# Editing an antibody Fv against an AsnC/Lrp ligand-binding domain

The target was an AsnC/Lrp ligand-binding domain-containing transcription regulator from the TACK group.

Target sequence: MPEALVAINVNVGKEDEVFNKLLEMPEVKEVFMVYGIYEIIALVEAPTMDQLRETITGKIRKVDGVKMTLTMVIVTRRVKNKG

Starting Fv: VH: EVQLVQSGAEVKKPGASVKVSCKASGYTITSYGIYWVRQAPGQGLEWIGEIDPDLNYTNFNEKFKSRATLTVDTSTSTAYLELSSLRSEDTAVYYCARDGKESYWGQGTLVTVSS VL: DIQMTQSPSSLSASVGDRVTITCKASQNINIYLAWFQQKPGKAPKGLIYSASSLESGVPSRFSGSGSGTDFTLTISSLQPEDFATYYCQQYRGITYTFGQGTKVEIK

Predicted structure:
Amino acid sequence: MPEALVAINVNVGKEDEVFNKLLEMPEVKEVFMVYGIYEIIALVEAPTMDQLRETITGKIRKVDGVKMTLTMVIVTRRVKNKG
Amino acid sequence: EVQLVQSGAEVKKPGASVKVSCKASGYTITSYGIYWVRQAPGQGLEWIGEIDPDLNYTNFNEKFKSRATLTVDTSTSTAYLELSSLRSEDTAVYYCARDGKESYWGQGTLVTVSS
Amino acid sequence: DIQMTQSPSSLSASVGDRVTITCKASQNINIYLAWFQQKPGKAPKGLIYSASSLESGVPSRFSGSGSGTDFTLTISSLQPEDFATYYCQQYRGITYTFGQGTKVEIK
């Protein structure tokens, strides 16, 4: 399934609200509070690339408190197994 | 201060194409998606499609997919809808709108298709 | 496509009335619903996004509620400028759809 990491700037004081709102979205698999020029990273997944892009365009950008987003579409992911 | 200003009314014959412009000001055009809606006389709103130039994303109502093209010229901050193979049923007011928490709409462009 | 059905199609009301308009989705759209107001000869104006969040500058007499398939727009005390047609819009899918509209007329 297509996936992206979305880096999210939030309005001052909205970090927890945005974090919790993103967790409620079915398209959002994981949410991270981070240090840096962005406050939040979301792992977003959808059945198609069009659905992935629409989620960012029409849903994430409409979350109250979201200021700016940067999208990084995931080309390859590997999980290191521990047997 | 955010404004979407559309091109003027158009009269077209069946089979022609029309290209409606939507000039954005007061914000950076790549920061939001723009979608297009039409409204035939006395009818409701019909969503045509959306473009997000930052995500290189376009999508359409299936009804329009074969005849509609959406583009954005970032150097002029202008979005365009082109609709080809026009018929009388395409007579409508065409609107552009910014897709975001605060929706801003163009003033509308009447396209009349008559023989 | 996700179908949106509004009720009623039209209504007559007096200034000061509480007005309720409903919108039903053909499938679960979570909270991905917006409300718009349109006056004759004018472009639509956004009122509500995410089912219940007011757009900036929208009067507090407007409110939205619901999730899943059933949604409501309420005007707590109708004002003369509120006589208009109201549309819901789903944006859950990659194709957005509008309800057929509800015309609010002066009684």

Every complex described here was modelled, and every outcome was a prediction, not a measurement. Binder residues carry the prefix VH or VL, and unprefixed residues belong to the target. Numbering is sequential along each chain, not an antibody scheme.

The site centred on a helical stretch running from D50 to K62, with acidic D50 and E54 towards one end and basic K59, R61 and K62 towards the other. CDR-H2 reached from D50 to R61, CDR-L3 lay along the same stretch, CDR-H3 met K62, and CDR-L1 touched K59 and the loop residue E27. Each trial was made on, and compared with, the best design so far, called the template.

## Trial 1: VH Y57E

VH Y57E ranked far lower than the starting design. The CDR-H2 tyrosine had rested against D50, R53 and E54, whereas the variant could not be placed reliably. Glutamate probably both removed a broad packing surface and brought negative charge towards two acidic residues.

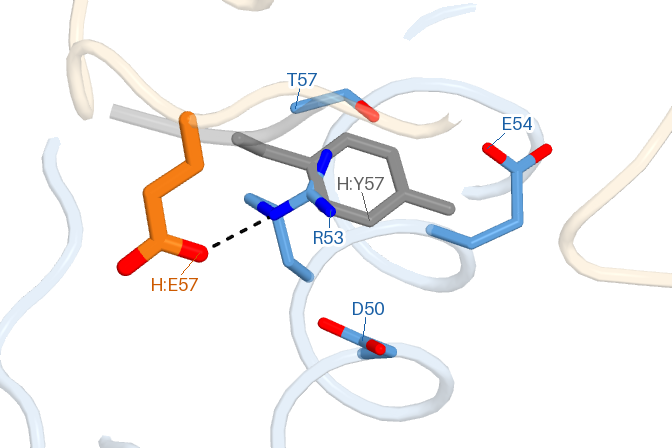
VH Y57E beside D50, R53, E54 and T57, with the old side chain gray, the new one orange and target residues blue. These views use one predicted model apiece and draw its polar contacts as dashes; the description keeps to bonds found in a majority of the models.

## Trial 2: VH G33K

With VH G33K, the modelled interface improved greatly. The CDR-H1 glycine had only grazed T57 and R61. Lysine formed a salt bridge with E54 and both packed against and hydrogen-bonded to T57, while VH Y57 gained hydrogen bonds to those same residues. Positive charge plausibly suited this spot because E54 had started out close to the acidic VH E50 and VH D99. This variant became the template.

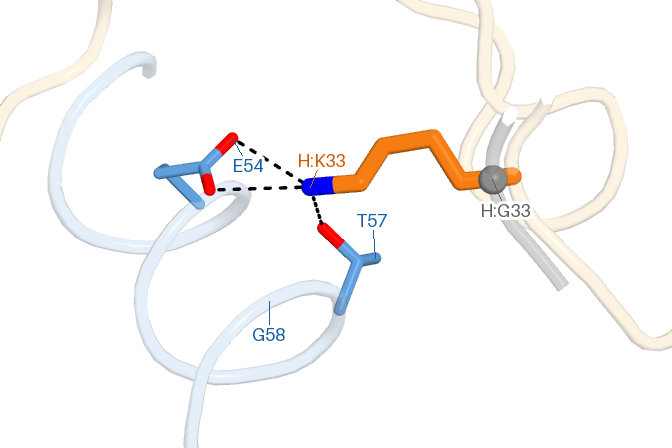
VH G33K with E54, T57 and G58.

## Trial 3: VH S31H and VH D52F

Together, VH S31H and VH D52F were predicted to be very damaging. Histidine in CDR-H1 skimmed R61 much as serine had. Phenylalanine in CDR-H2 lay against T57 and R61 but could not reproduce the aspartate's salt bridge to R61. That lost charge pair was the likelier cause, although neither edit was tested alone.

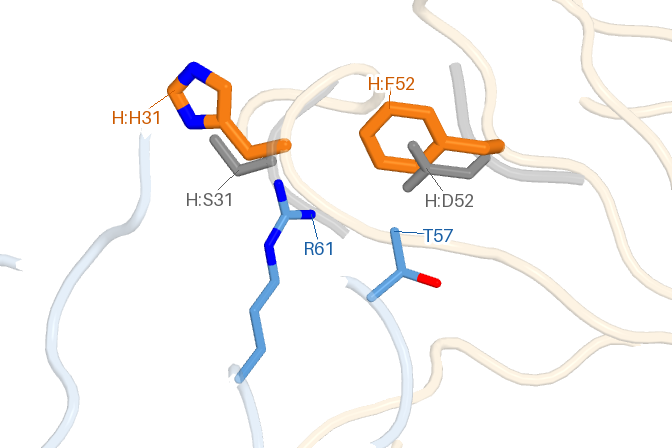
VH D52F and VH S31H near T57 and R61.

## Trial 4: VH L55A and VL Y32M

The pair VH L55A and VL Y32M was predicted to weaken binding sharply. The CDR-H2 leucine had covered R53, T57 and T71, and the CDR-L1 tyrosine had leaned on K59. No dependable pose emerged afterwards. Shortening the leucine or removing the ring could each have cost important packing.

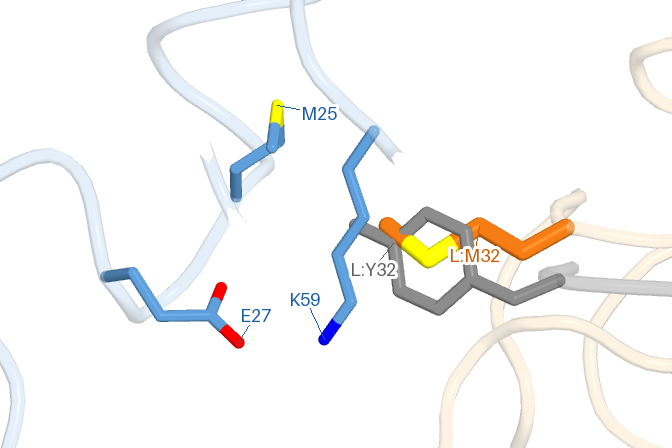
VL Y32M alongside M25, E27 and K59.

## Trial 5: VL Y91D and VL I94G

The modelled interface deteriorated badly with VL Y91D and VL I94G, both in CDR-L3. The tyrosine had packed against G58 and K62 and made a backbone hydrogen bond to K59; aspartate instead formed a salt bridge with K62. Glycine gave up the isoleucine's contacts with Q51 and E54. The binder shifted, and VH K33 lost its bonds to E54 and T57. A new charge pair apparently could not replace the lost packing.

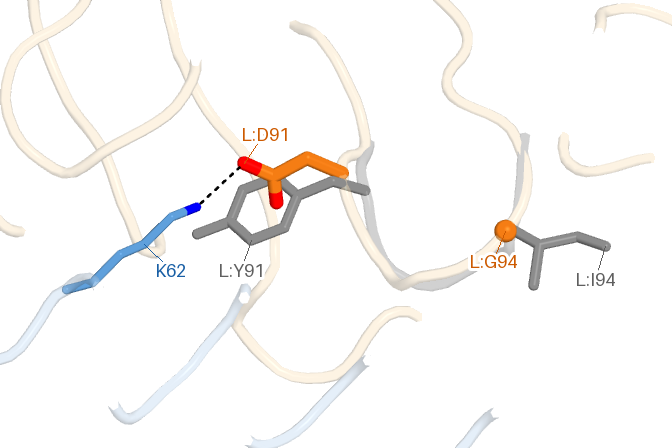
VL Y91D and VL I94G near K62, with the earlier binder overlaid on the variant's pose.

## Trial 6: VH Y57W and VL I94L

VH Y57W with VL I94L was predicted to be advantageous. Tryptophan exchanged the tyrosine's hydrogen bonds to E54 and T57 for one to D50, and lay across D50, R53 and E54. Leucine retained the contacts with Q51 and E54 and also reached D50. Fuller coverage of this end of the helix may explain the gain, which belonged to the pair. Both edits entered the template.

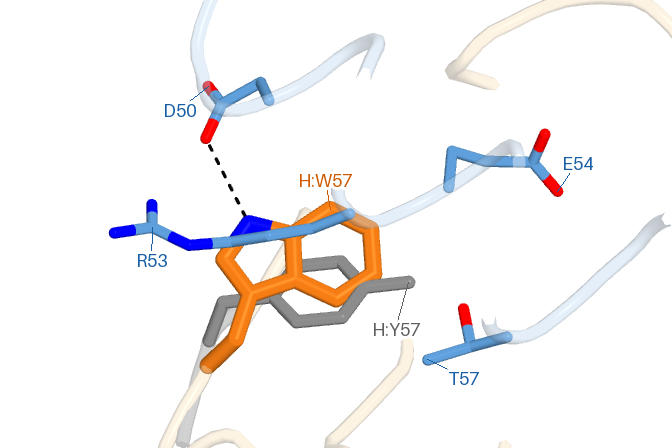
VH Y57W with D50, R53, E54 and T57.

## Trial 7: VH L55P and VL G93I

Combining VH L55P and VL G93I gave a design that ranked much lower. Proline kept none of the leucine's steady contacts with R53, T57 and T71, and neighbouring VH D54 lost its salt bridge to R61. Proline restricts the backbone, so it may have distorted CDR-H2. In CDR-L3, isoleucine merely brushed Q51, where glycine had brushed E54.

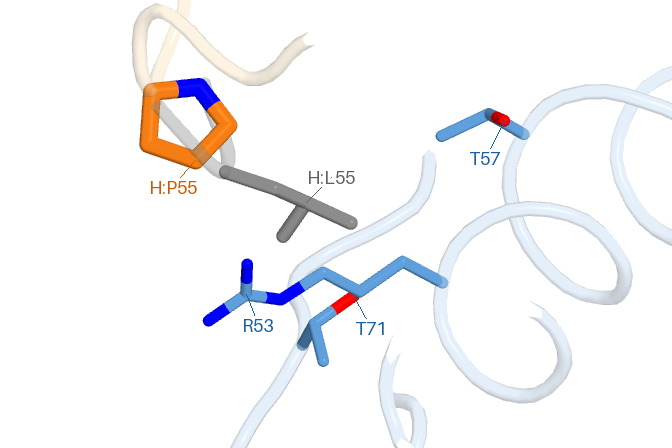
VH L55P beside R53, T57 and T71.

## Trial 8: VL Y49F and VL L94G

VL Y49F plus VL L94G was predicted to be very harmful. The framework tyrosine had been only marginally in contact with K62 and D64, whereas the leucine had sat against D50, Q51 and E54. The variant's placement was uncertain. As in trial 5, glycine at VL 94 was a reasonable suspect, since it removes a side chain and loosens the loop.

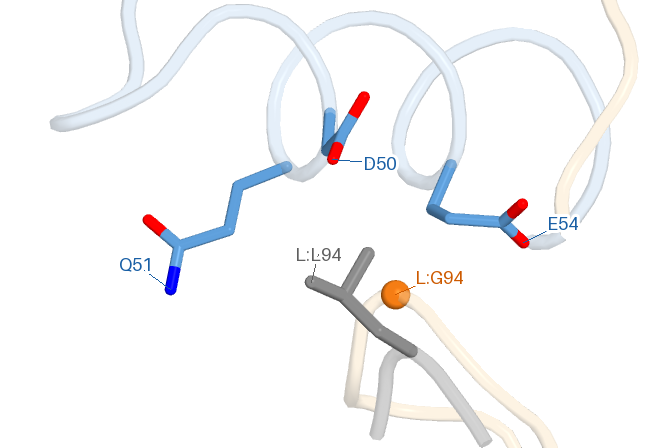
VL L94G with D50, Q51 and E54.

## Trial 9: VL G93I and VL Y96F

A large weakening of binding was predicted for VL G93I with VL Y96F. Isoleucine again made only glancing contact with Q51. Phenylalanine in CDR-L3 still packed against E54 but lacked the hydroxyl to hydrogen-bond to it, and VH L55 lost its packing. Covering a carboxylate without satisfying it can be costly, though VL G93I, shared with trial 7, might also have been responsible.

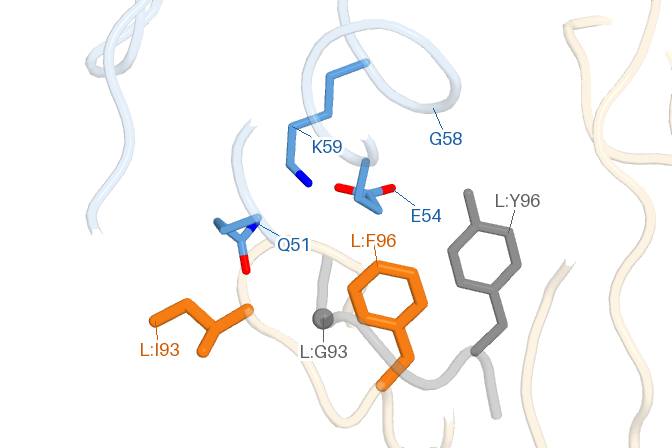
VL Y96F and VL G93I among Q51, E54, G58 and K59.

## Trial 10: VH K101S and VL I31M

VH K101S and VL I31M were jointly predicted to strengthen binding. The CDR-H3 lysine had touched K62 and hydrogen-bonded to the backbone of V63 and V66; serine simply rested against D64. In CDR-L1, methionine reached E24, where isoleucine had made no consistent contact, and VL Y32 gained packing and a hydrogen bond with E27. The benefit may have come from broader light-chain contact, less positive charge beside K62, or both. Both edits were carried forward.

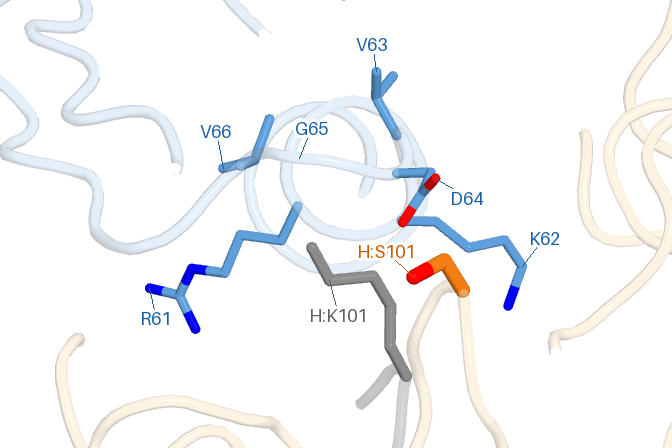
VH K101S beside the target segment from R61 to V66.

## Trial 11: VH S31E and VL Y32I

After VH S31E and VL Y32I, the design ranked far below the template. The serine had scarcely met R61, while the tyrosine had hydrogen-bonded to E27 and lain against E27 and K59. The variant had no trustworthy pose to inspect, but the tyrosine had more to lose, and isoleucine offered neither its ring nor its hydroxyl.

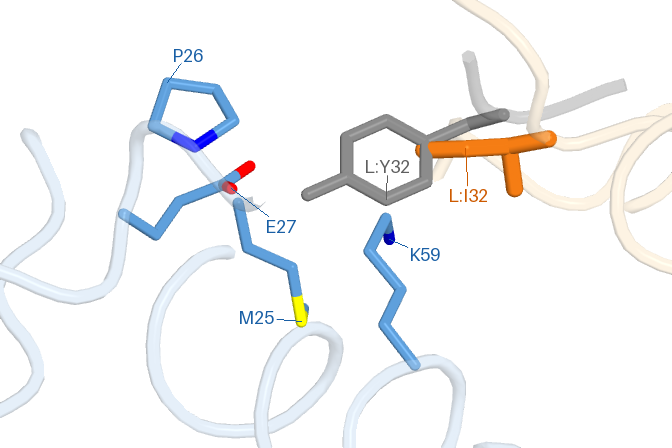
VL Y32I with M25, P26, E27 and K59.

## Trial 12: VL N30Y and VL R92S

VL N30Y and VL R92S were predicted to be tolerated, ranking about level with the template. The new CDR-L1 tyrosine turned a faint contact with P26 into packing. In CDR-L3, serine kept the backbone hydrogen bond to K59 but not that to Q51, and VL Y91 lost its own bond to K59. Gains and losses may have cancelled, and the template stayed unchanged.

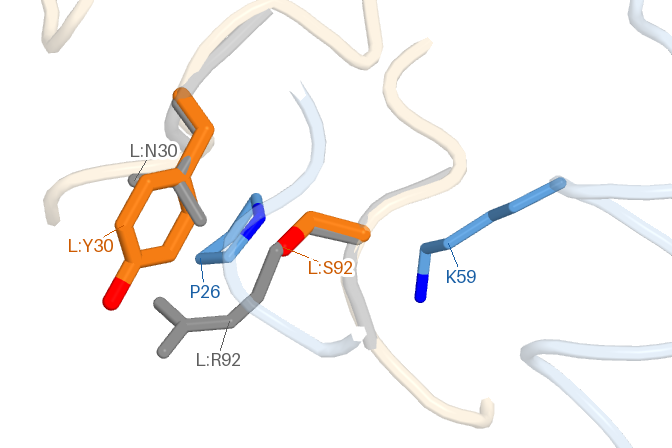
VL R92S and VL N30Y near P26 and K59.

## Trial 13: VL Y32L and VL Y49D

With VL Y32L and VL Y49D, the modelled interface deteriorated severely. The edits removed the ring lying against E27 and K59 and the framework ring that by now packed against K62. Aspartate might in principle have paired with K62, but no convincing complex was obtained. Either aromatic loss could have contributed.

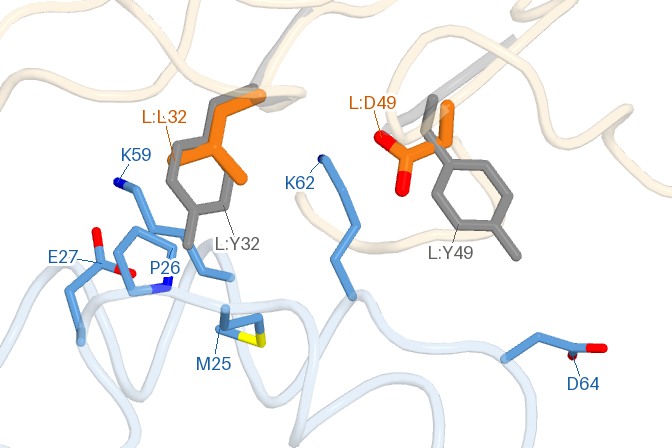
VL Y32L and VL Y49D overlaid on the template's pose, near E27, K59, K62 and D64.

## Trial 14: VH D54W

On its own, VH D54W was predicted to be highly damaging. The CDR-H2 aspartate had formed a salt bridge with R61, which tryptophan hardly contacted. VH D52 and VH L55 also lost their packing against T57, and VH W57 its hydrogen bond to D50, suggesting that the bulky ring unsettled the loop.

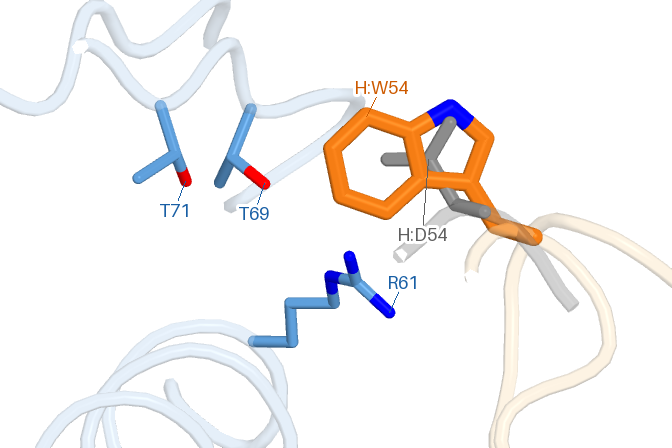
VH D54W with R61, T69 and T71.

## Trial 15: VH D54Y

VH D54Y ranked lower, though by less than the tryptophan variant. The salt bridge to R61 again gave way to a passing contact, and VH L55 came off R53 and T57. Taken together, these single edits suggested that R61 was better served by a compact acid than by an aromatic ring.

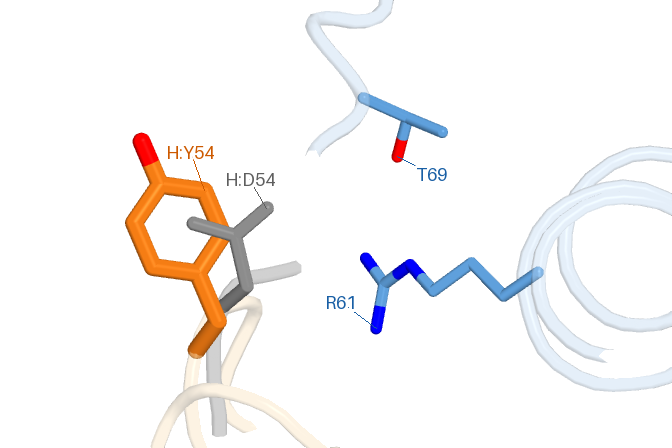
VH D54Y beside R61 and T69.

## Trial 16: VH S101D and VL Y49F

The combination of VH S101D and VL Y49F was predicted to be harmful. Aspartate kept the serine's contact with D64 and added a hydrogen bond to the G65 backbone, but put negative charge next to D64. Phenylalanine retained K62 and also met D64, while VL R92 lost its backbone bond to Q51. Charge repulsion was a plausible cause, although VL Y49F, also present in trial 8, could not be cleared.

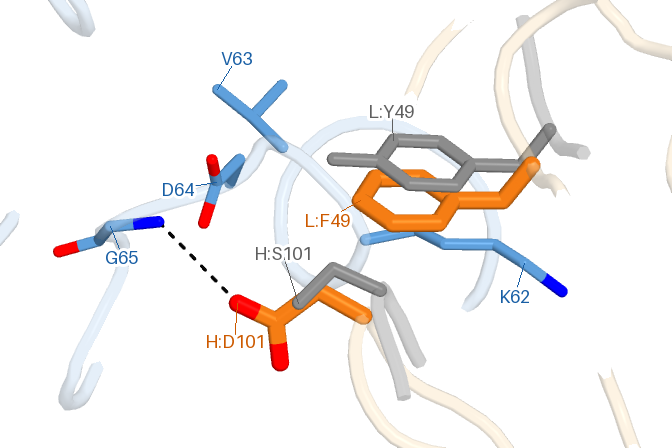
VH S101D and VL Y49F with K62, V63, D64 and G65.

## Trial 17: VH G100L and VL Y32F

VH G100L with VL Y32F was predicted to weaken binding greatly. The CDR-H3 glycine had lightly touched K62, and the tyrosine had engaged E27 and K59. The variant could not be positioned with confidence. Leucine may have crowded the loop, or phenylalanine's inability to hydrogen-bond to E27 may have mattered.

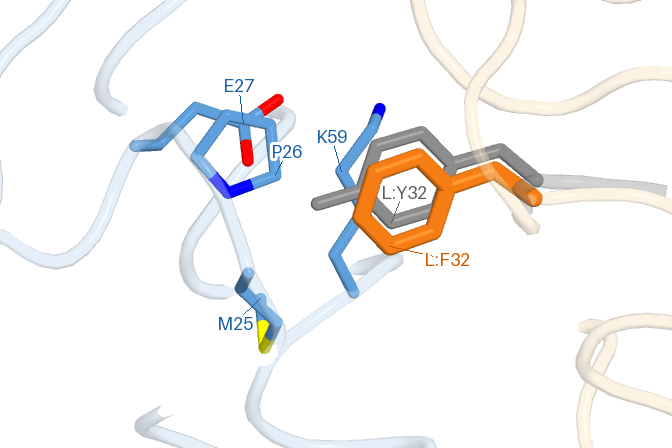
VL Y32F overlaid on the template's pose, with M25, P26, E27 and K59.

## Trial 18: VH W57Y and VL Y32F

Pairing VH W57Y with VL Y32F ranked far lower. The tryptophan had hydrogen-bonded to D50 and the tyrosine to E27, and without them the pose was unresolved. Because tyrosine at VH 57 had been workable earlier, suspicion fell on VL Y32F. However, earlier templates had managed without the E27 bond, so the contacts did not fully explain the drop.

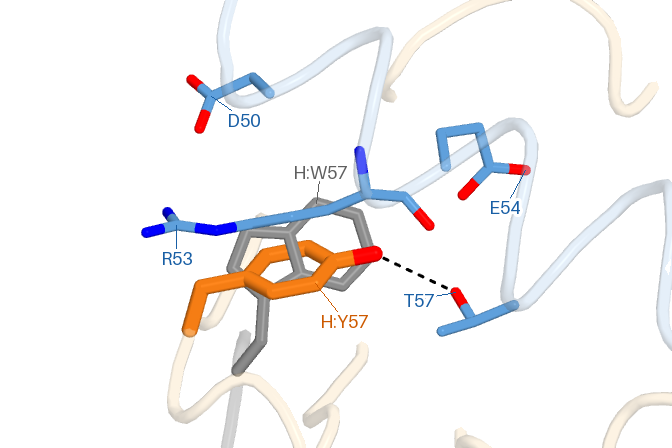
VH W57Y near D50, R53, E54 and T57.

## The resulting design

The best design was the template from trial 10, carrying VH G33K, VH Y57W, VH K101S, VL I31M and VL I94L. It ranked far higher than the start, and its interface was predicted with confidence.

Final Fv: VH: EVQLVQSGAEVKKPGASVKVSCKASGYTITSYKIYWVRQAPGQGLEWIGEIDPDLNWTNFNEKFKSRATLTVDTSTSTAYLELSSLRSEDTAVYYCARDGSESYWGQGTLVTVSS VL: DIQMTQSPSSLSASVGDRVTITCKASQNINMYLAWFQQKPGKAPKGLIYSASSLESGVPSRFSGSGSGTDFTLTISSLQPEDFATYYCQQYRGLTYTFGQGTKVEIK

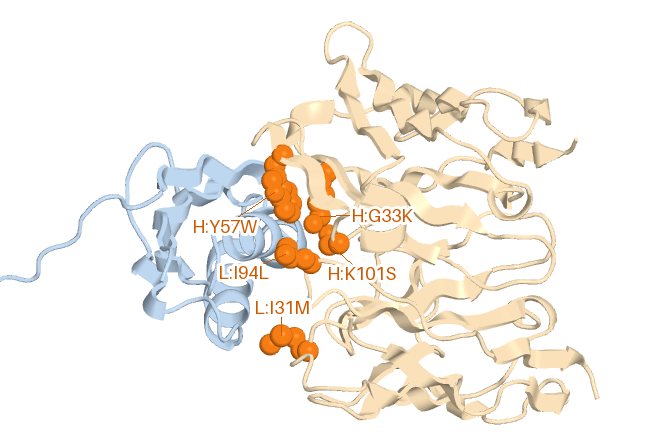
The whole final complex, with the target pale blue, the binder pale orange and side chains that differ from the start as orange spheres.

## What this target wants from a binder

The predictions favored charges matched locally to the helix. The clearest evidence, from single edits, supported lysine at VH 33 facing E54 and T57, and aspartate at VH 54 facing R61. VH D52 also paired with R61, and VH D99, which was never edited, with K62.

Around those charges, the favored designs packed substantial side chains against the target: an aromatic ring at VH 57 and an aliphatic residue at VL 94 over D50 and E54, leucine at VH 55 against R53 and T57, and tyrosines at VL 32, VL 91 and VL 96. Serine at VH 101 and methionine at VL 31 helped as a pair. Most of these preferences came from combined edits and were less certain, although every variant replacing VL Y32 ranked far lower.

The predictions argued against acids at VH 57 or VH 101 beside the target's own acids, aromatic rings in place of the aspartates facing R61, and glycine, alanine or proline where leucine or isoleucine had supplied packing.